User: The target is a helix-turn-helix domain-containing protein from Brevundimonas sp.

Target sequence: MHFRPAANDVLVAEDLAFVQWFGVSAGRARVLSMLWRAQGEIVSASCFGLSRRSVYVYVSELRMALDPGAIHTRSKSGYALTQSGLDECRAALGAMHRWWSSEAAESRSLAA

Starting minibinder: RSEEFRTQARAVLAEVVAEHGLSLEVLRDRGLEFLGQFVHENPDLSAEEIVSLMPDLKEIVFEILNQ

Predicted structure:
Amino acid sequence: MHFRPAANDVLVAEDLAFVQWFGVSAGRARVLSMLWRAQGEIVSASCFGLSRRSVYVYVSELRMALDPGAIHTRSKSGYALTQSGLDECRAALGAMHRWWSSEAAESRSLAA
Amino acid sequence: RSEEFRTQARAVLAEVVAEHGLSLEVLRDRGLEFLGQFVHENPDLSAEEIVSLMPDLKEIVFEILNQ
């Protein structure tokens, strides 16, 4: 599975935070990162570089990892993070930043 | 294995500092950007593999920053 590469290292770092915090695969973390970048705006299902069926499945799995209300489906338009989903993603990124900045060595317990 | 990671981390850190003129203080505060560049430079590693190594990578990077 290949996401279209972007010249944006921040997106890659967000993928890692989401893998670590939510326990999702890299592909699912990539979809979540694209939704996060949109900051609650609608992302067309065609923008993920995946089939519509794969996006549907990935979004369903993300709802299980975050919560059922984290992602709204906008019929024929795509998907968007809700405020609840944005809050969860912000918390994950904050935890990753705090872990990196601390002198404590262990971060895996935070992902549990 | 850890020697390979130390070599890679040191090389990426040196490039980031040289290219962007970053102070060590700024790099420490923006470590996710450093991790993102490290991941970008190592396409053969999966994100899951990198996540499992992140505690070791952080230790190595901070050892280099504090030498």
């Amino acid at each position: 599975m290949h996401f279209r590469p972007a010249a944006n290292d921040v997106l890659v770092a967000e993928d890692l935070a989401f893998v670590q915090w939510f326990g999702v695969s890299a592909g699912r973390a990539r979809v979540l990162s694209m939704l996060w970048r949109a900051q609650g705006e609608i992302v067309s299902a065609s923008c993920f570089g995946l089939s519509r069926r794969s996006v549907y499945v990935y979004v369903s799995e993300l709802r299980m990892a975050l919560d059922p209300g984290a992602i709204h489906t906008r019929s024929k338009s795509g998907y968007a993070l809700t405020q609840s989903g944005l809050d969860e993603c912000r918390a994950a990124l904050g935890a990753m930043h705090r872990w990196w900045s601390s002198e404590a060595a262990e971060s895996r317990s935070l992902a549990a | 294995r850890s020697e390979e990671f130390r070599t890679q981390a040191r090389a990426v850190l040196a490039e980031v500092v040289a290219e962007h003129g970053l102070s060590l203080e700024v790099l420490r505060d923006r470590g996710l950007e450093f991790l993102g560049q490290f991941v970008h430079e190592n396409p053969d590693l999966s994100a899951e593999e990198i996540v499992s190594l992140m505690p070791d990578l952080k230790e190595i990077v901070f050892e280099i920053l504090n030498q």

Model: All structures and binding changes discussed here are computed predictions, unconfirmed by measurement.

User: How does the binder's L27F variant stack up against the starting design?

Model: Behind it, by prediction. L27, in helix 2, has no steady contact with the target, yet with phenylalanine there the binder cannot be placed reliably. The contacts don't explain why.

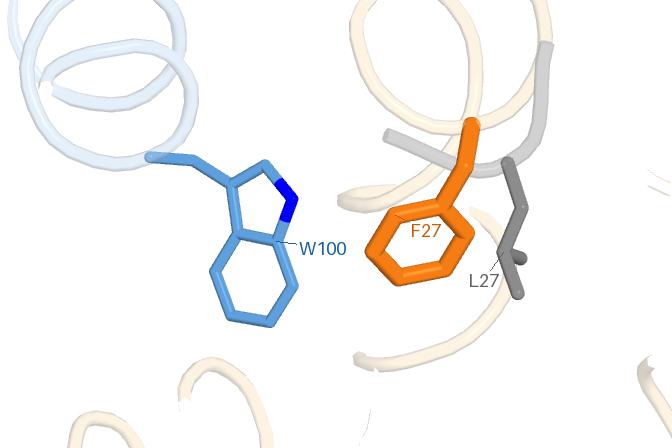
L27F overlaid on the earlier pose near target W100, with the old side chain gray, the new one orange and the target blue. Only one of the repeated predictions is pictured each time, with dashes for its possible hydrogen bonds; the discussion ignores those that don't recur across predictions.

User: Should I expect L32K to leave binding intact, or change it?

Model: Expect a change for the worse. L32 in helix 2 rests against target M96, and the lysine variant has no dependable pose. A charge probably suits this greasy spot poorly.

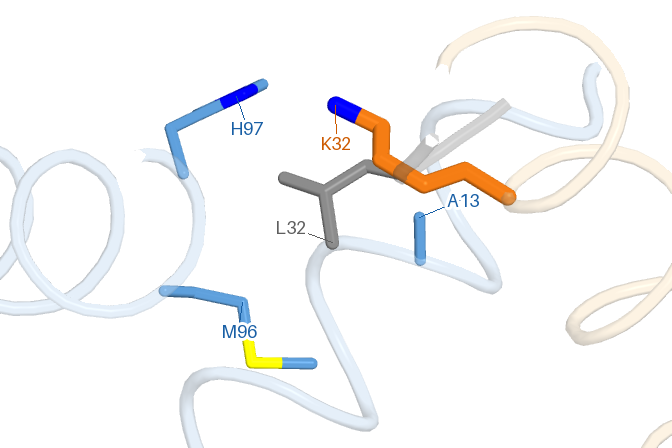
L32K overlaid on the earlier pose, with target A13, M96 and H97.

User: Would the binder bind better or worse after L24E?

Model: Neither; predicted binding is similar. The pose shifts, but neither leucine nor glutamate at this helix 2 position keeps contact with the target. The starting sequence remains the working design.

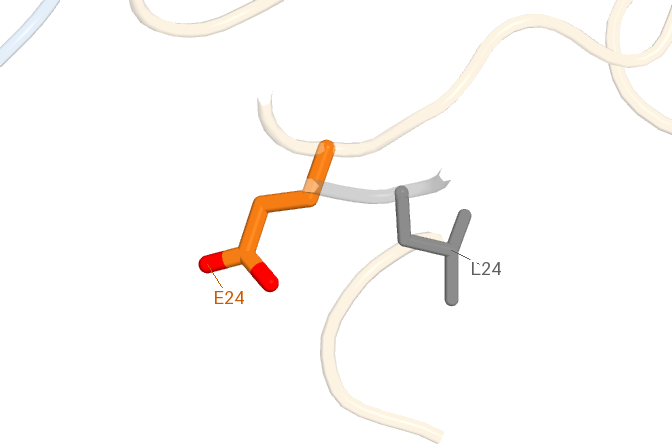
L24E, with no target residue close enough to draw.

User: Is G31I favourable or unfavourable for binding?

Model: Unfavourable, as modelled. G31 in helix 2 only grazes target W100, and isoleucine leaves the binder's placement uncertain. There may be no room for a branched side chain.

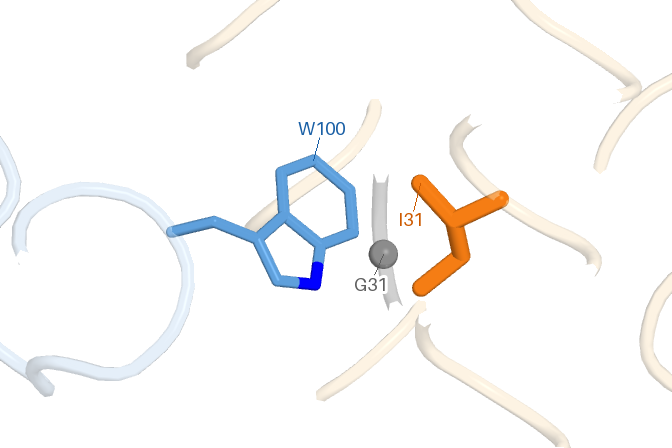
G31I overlaid on the earlier pose, with target W100.

User: How does G36K compare with the working design?

Model: It is predicted to fall behind. G36 in helix 2 brushes target V12, and no convincing pose emerges with lysine, perhaps because a long side chain crowds this close approach.

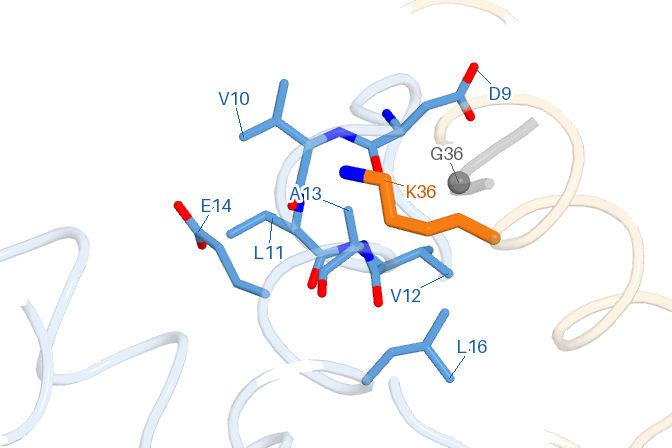
G36K overlaid on the earlier pose, with target D9 through E14 and L16.

User: Does K58I preserve binding or alter it?

Model: It alters it for the worse, in the prediction. K58 in helix 3 lies against target W99 and W100 and hydrogen-bonds to the backbone of target W99, S102 and A104. Isoleucine's side chain cannot make those bonds, which may be why the pose becomes unreliable.

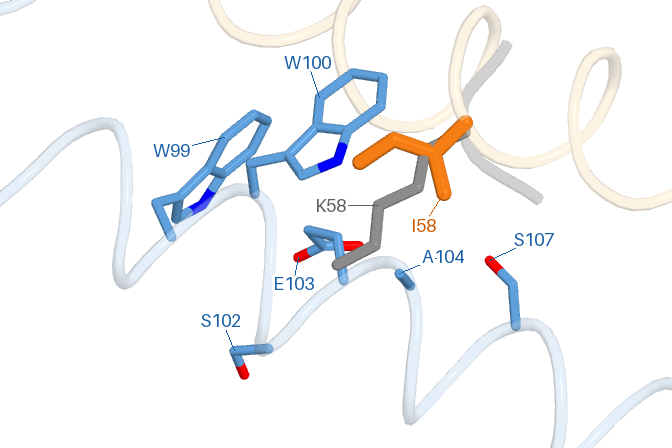
K58I with target W99, W100, S102 and A104.

User: Would binding be better or worse with K58Y?

Model: Worse, the model suggests, again without a trustworthy pose. A ring could in principle pack against the target's tryptophans, but tyrosine's hydroxyl probably cannot replace an ammonium group that bonds to several backbone carbonyls.

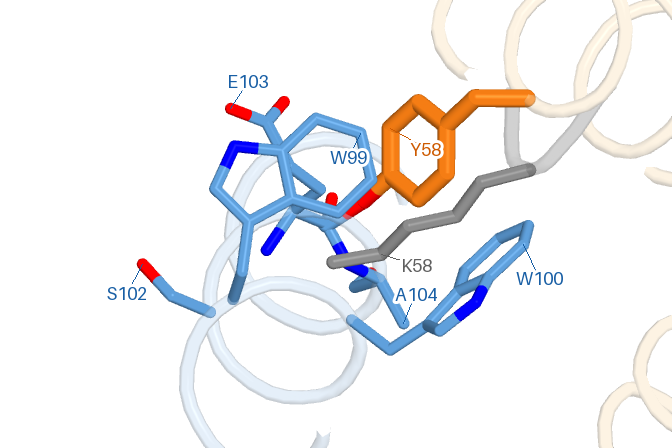
K58Y with target W99, W100, S102 and A104.

User: State whether L24F is favourable or unfavourable.

Model: Favourable, with a large predicted gain. Where leucine had no lasting contact, phenylalanine packs against target W100. The binder shifts, also bringing its H40 onto target V10 and its L57 onto target W100. The larger ring plausibly completes a hydrophobic cluster around that tryptophan. L24F enters the working design.

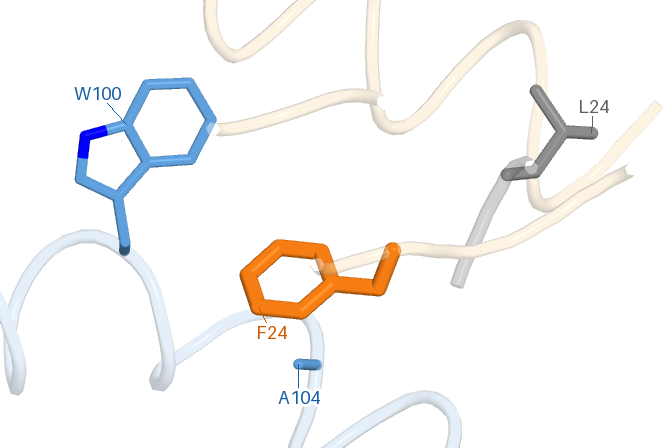
L24F with target W100 and A104, the old binder overlaid on the new pose.

User: How does P55H stack up against this working design?

Model: Far ahead in predicted binding. Proline in helix 3 contacts target W99; histidine keeps that contact and reaches target S107, while binder A47 gains target G23. The added contacts may help, as may removing a proline, which lacks the backbone NH used in helical hydrogen bonds. The working design becomes L24F/P55H.

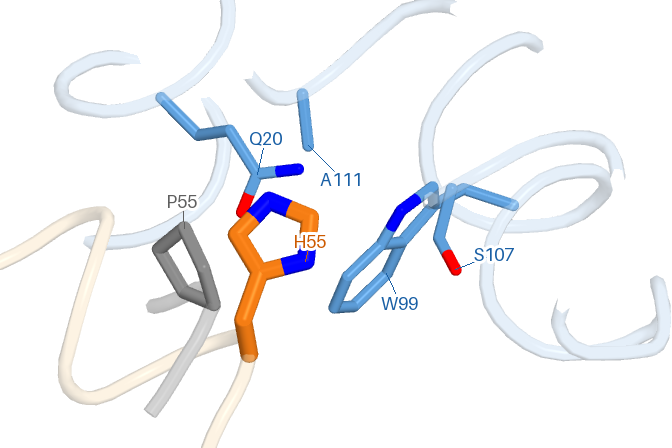
P55H with target Q20, W99, S107 and A111.

User: Should I expect I50V to leave binding intact?

Model: No, expect it to weaken. Both side chains pack from helix 3 against target V19, so the contacts alone don't explain the loss. Valine, a carbon smaller, may fill the space less snugly.

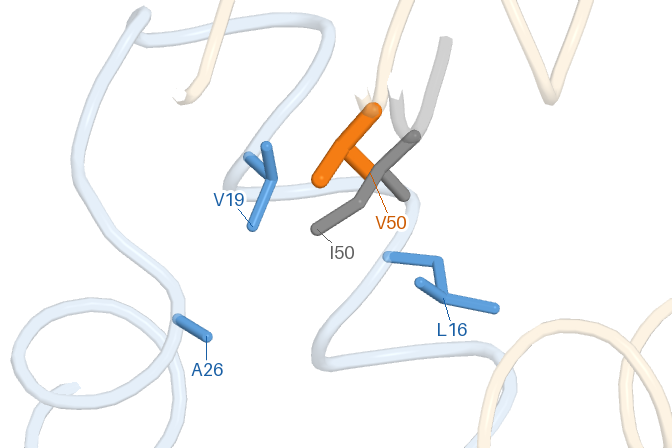
I50V with target L16, V19 and A26.

User: Would the binder do better or worse after K58L?

Model: Far worse, by prediction. In the working design, K58 bonds to the backbone of target W99 and S102 and leans on target W99 and W100. Leucine yields no reliable pose, suggesting again that hydrophobic bulk cannot replace those bonds.

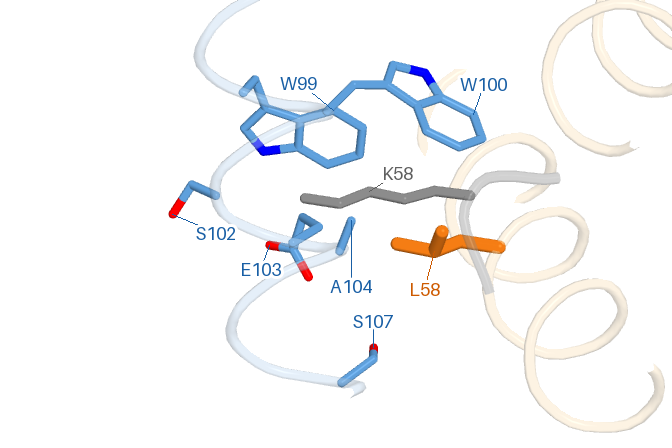
K58L with target W99, W100, S102 and E103.

User: Is A47I favourable or unfavourable?

Model: Neither; it looks neutral in the model. A47 in helix 3 meets target G23 and V24, and isoleucine extends this to target S25. Binder L32 gains target A13 and binder K58 gains target E103, but binder V51 loses target V19. These changes may offset each other, and alanine stays.

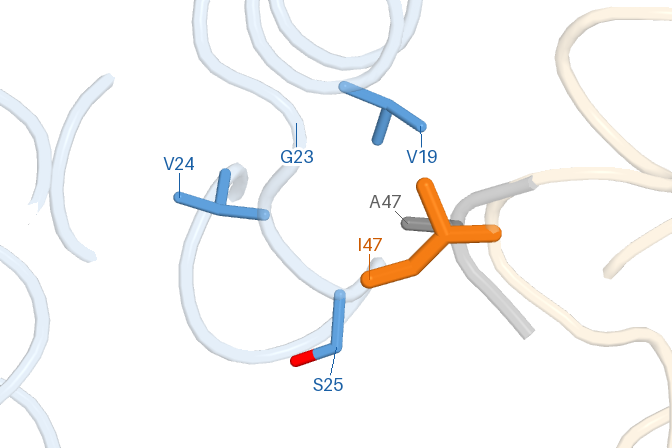
A47I with target V19, G23, V24 and S25.

User: Where does M54Y stand against the working design?

Model: Far behind, as computed. M54 in helix 3 nestles among target L16, Q20, M96 and W99. With tyrosine the binder has no clear placement, so a rigid ring probably fits poorly where flexible methionine can adapt.

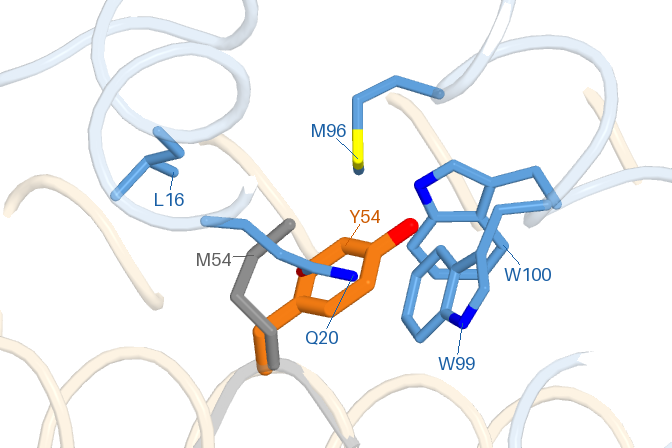
M54Y overlaid on the earlier pose, with target L16, Q20, M96 and W99.

User: Will H55K leave binding intact, or change it?

Model: It is predicted to leave it intact. Histidine contacts target W99 and S107, whereas lysine merely skims W99. This hints that the earlier gain owed more to removing proline than to histidine's own contacts. The working design keeps H55.

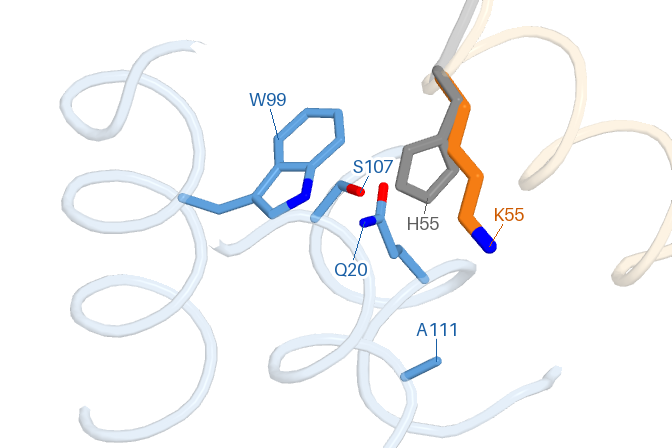
H55K with target Q20, W99, S107 and A111.

User: Would binding be better or worse after M54D?

Model: Much worse, the prediction says. Methionine's packing against target L16, Q20, M96 and W99 gives way to an uncertain pose. Aspartate is likely too short for this largely nonpolar pocket, and its charge costly to bury.

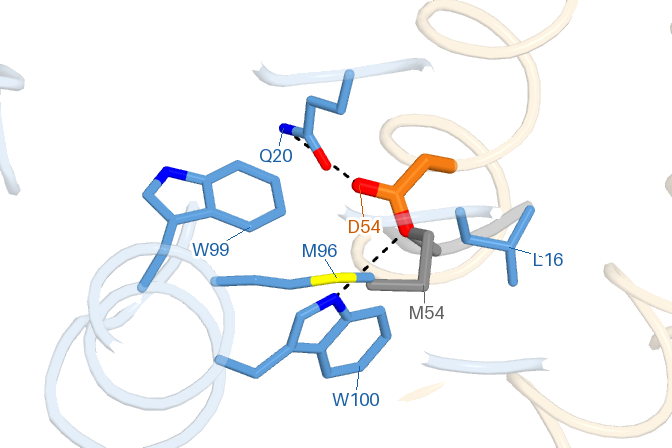
M54D with target L16, Q20, M96 and W99.

User: State whether the G36Y mutation is favourable or unfavourable.

Model: Strongly unfavourable, as modelled. Glycine now lightly touches target V10, L11 and L16. Tyrosine packs against target V12 and D15 and hydrogen-bonds to D15, but the binder moves. Its L32 and F62 gain target M96 and W100 respectively, while its V39, H40 and M54 lose target L11, V10 and Q20. As with lysine, bulk here seems to prevent a close fit against the target's loop.

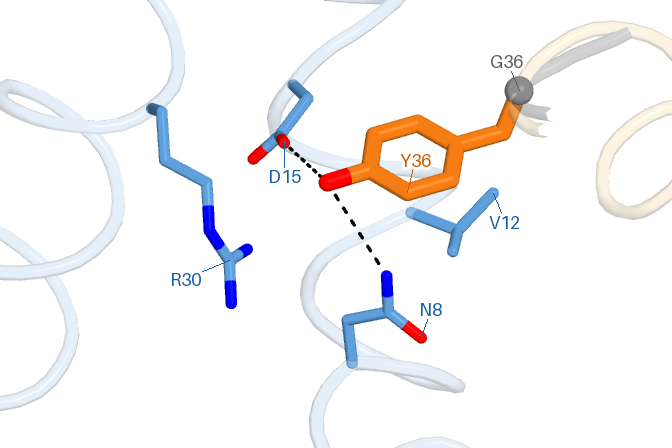
G36Y with target N8, V12, D15 and R30, the old binder overlaid on the new pose.

User: How does L32M stack up?

Model: Roughly level in predicted binding. Leucine now sits against target W100; methionine also reaches target A13, L16 and M96, and binder F62 gains target W100. Given the lysine result, nonpolar character may matter more here than extra reach. L32 stays.

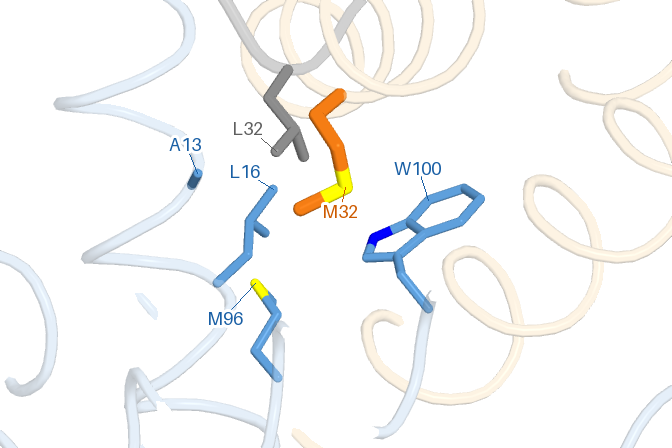
L32M with target A13, L16, M96 and W100.

User: Should I expect H40T to leave binding intact, or change it?

Model: Expect a change for the better. Histidine in helix 2 rests on target N8 and V10. Threonine keeps the V10 contact and hydrogen-bonds to the backbone of target L11, while binder K58 gains target E103. A short hydroxyl side chain seems well suited to the loop's exposed backbone. H40T joins the working design.

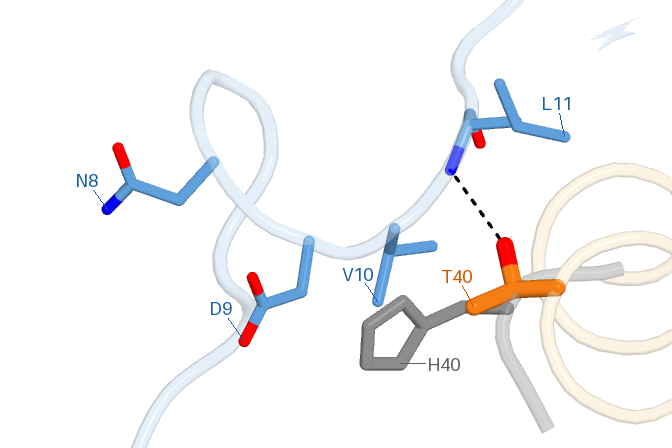
H40T with target N8, D9, V10 and L11.

User: Which design is best overall?

Model: L24F/H40T/P55H, predicted to bind far better than the starting design, with a confidently modelled interface.

Final sequence: RSEEFRTQARAVLAEVVAEHGLSFEVLRDRGLEFLGQFVTENPDLSAEEIVSLMHDLKEIVFEILNQ

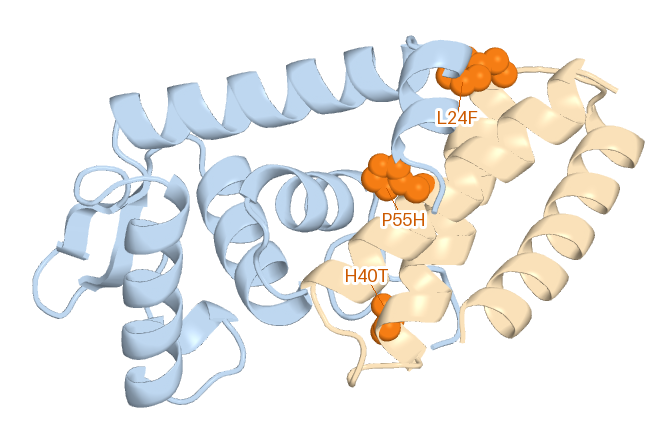
The final complex, with the target pale blue, the binder pale orange and the mutated side chains as orange spheres.

User: What does this target want from a binder?

Model: The predictions favour nonpolar side chains around target W100, supplied by binder F24, L32, L57 and V61, with an aromatic ring the best of those tried at 24. They also favour flexible methionine at binder 54, among target L16, Q20 and W99, and isoleucine over valine at binder 50, against target V19.

The favoured hydrogen bonds go to the target's backbone: from binder K58 to target W99 and S102, and from binder T40 to target L11. At binder 55, histidine and lysine do similarly, and proline is best avoided.

On the binder, the predictions also argue against bulky replacements for G31 or G36, phenylalanine at 27, lysine at 32, tyrosine or aspartate at 54, and hydrophobic or aromatic substitutes for K58. Extra contacts alone, as with A47I and L32M, need not improve predicted binding.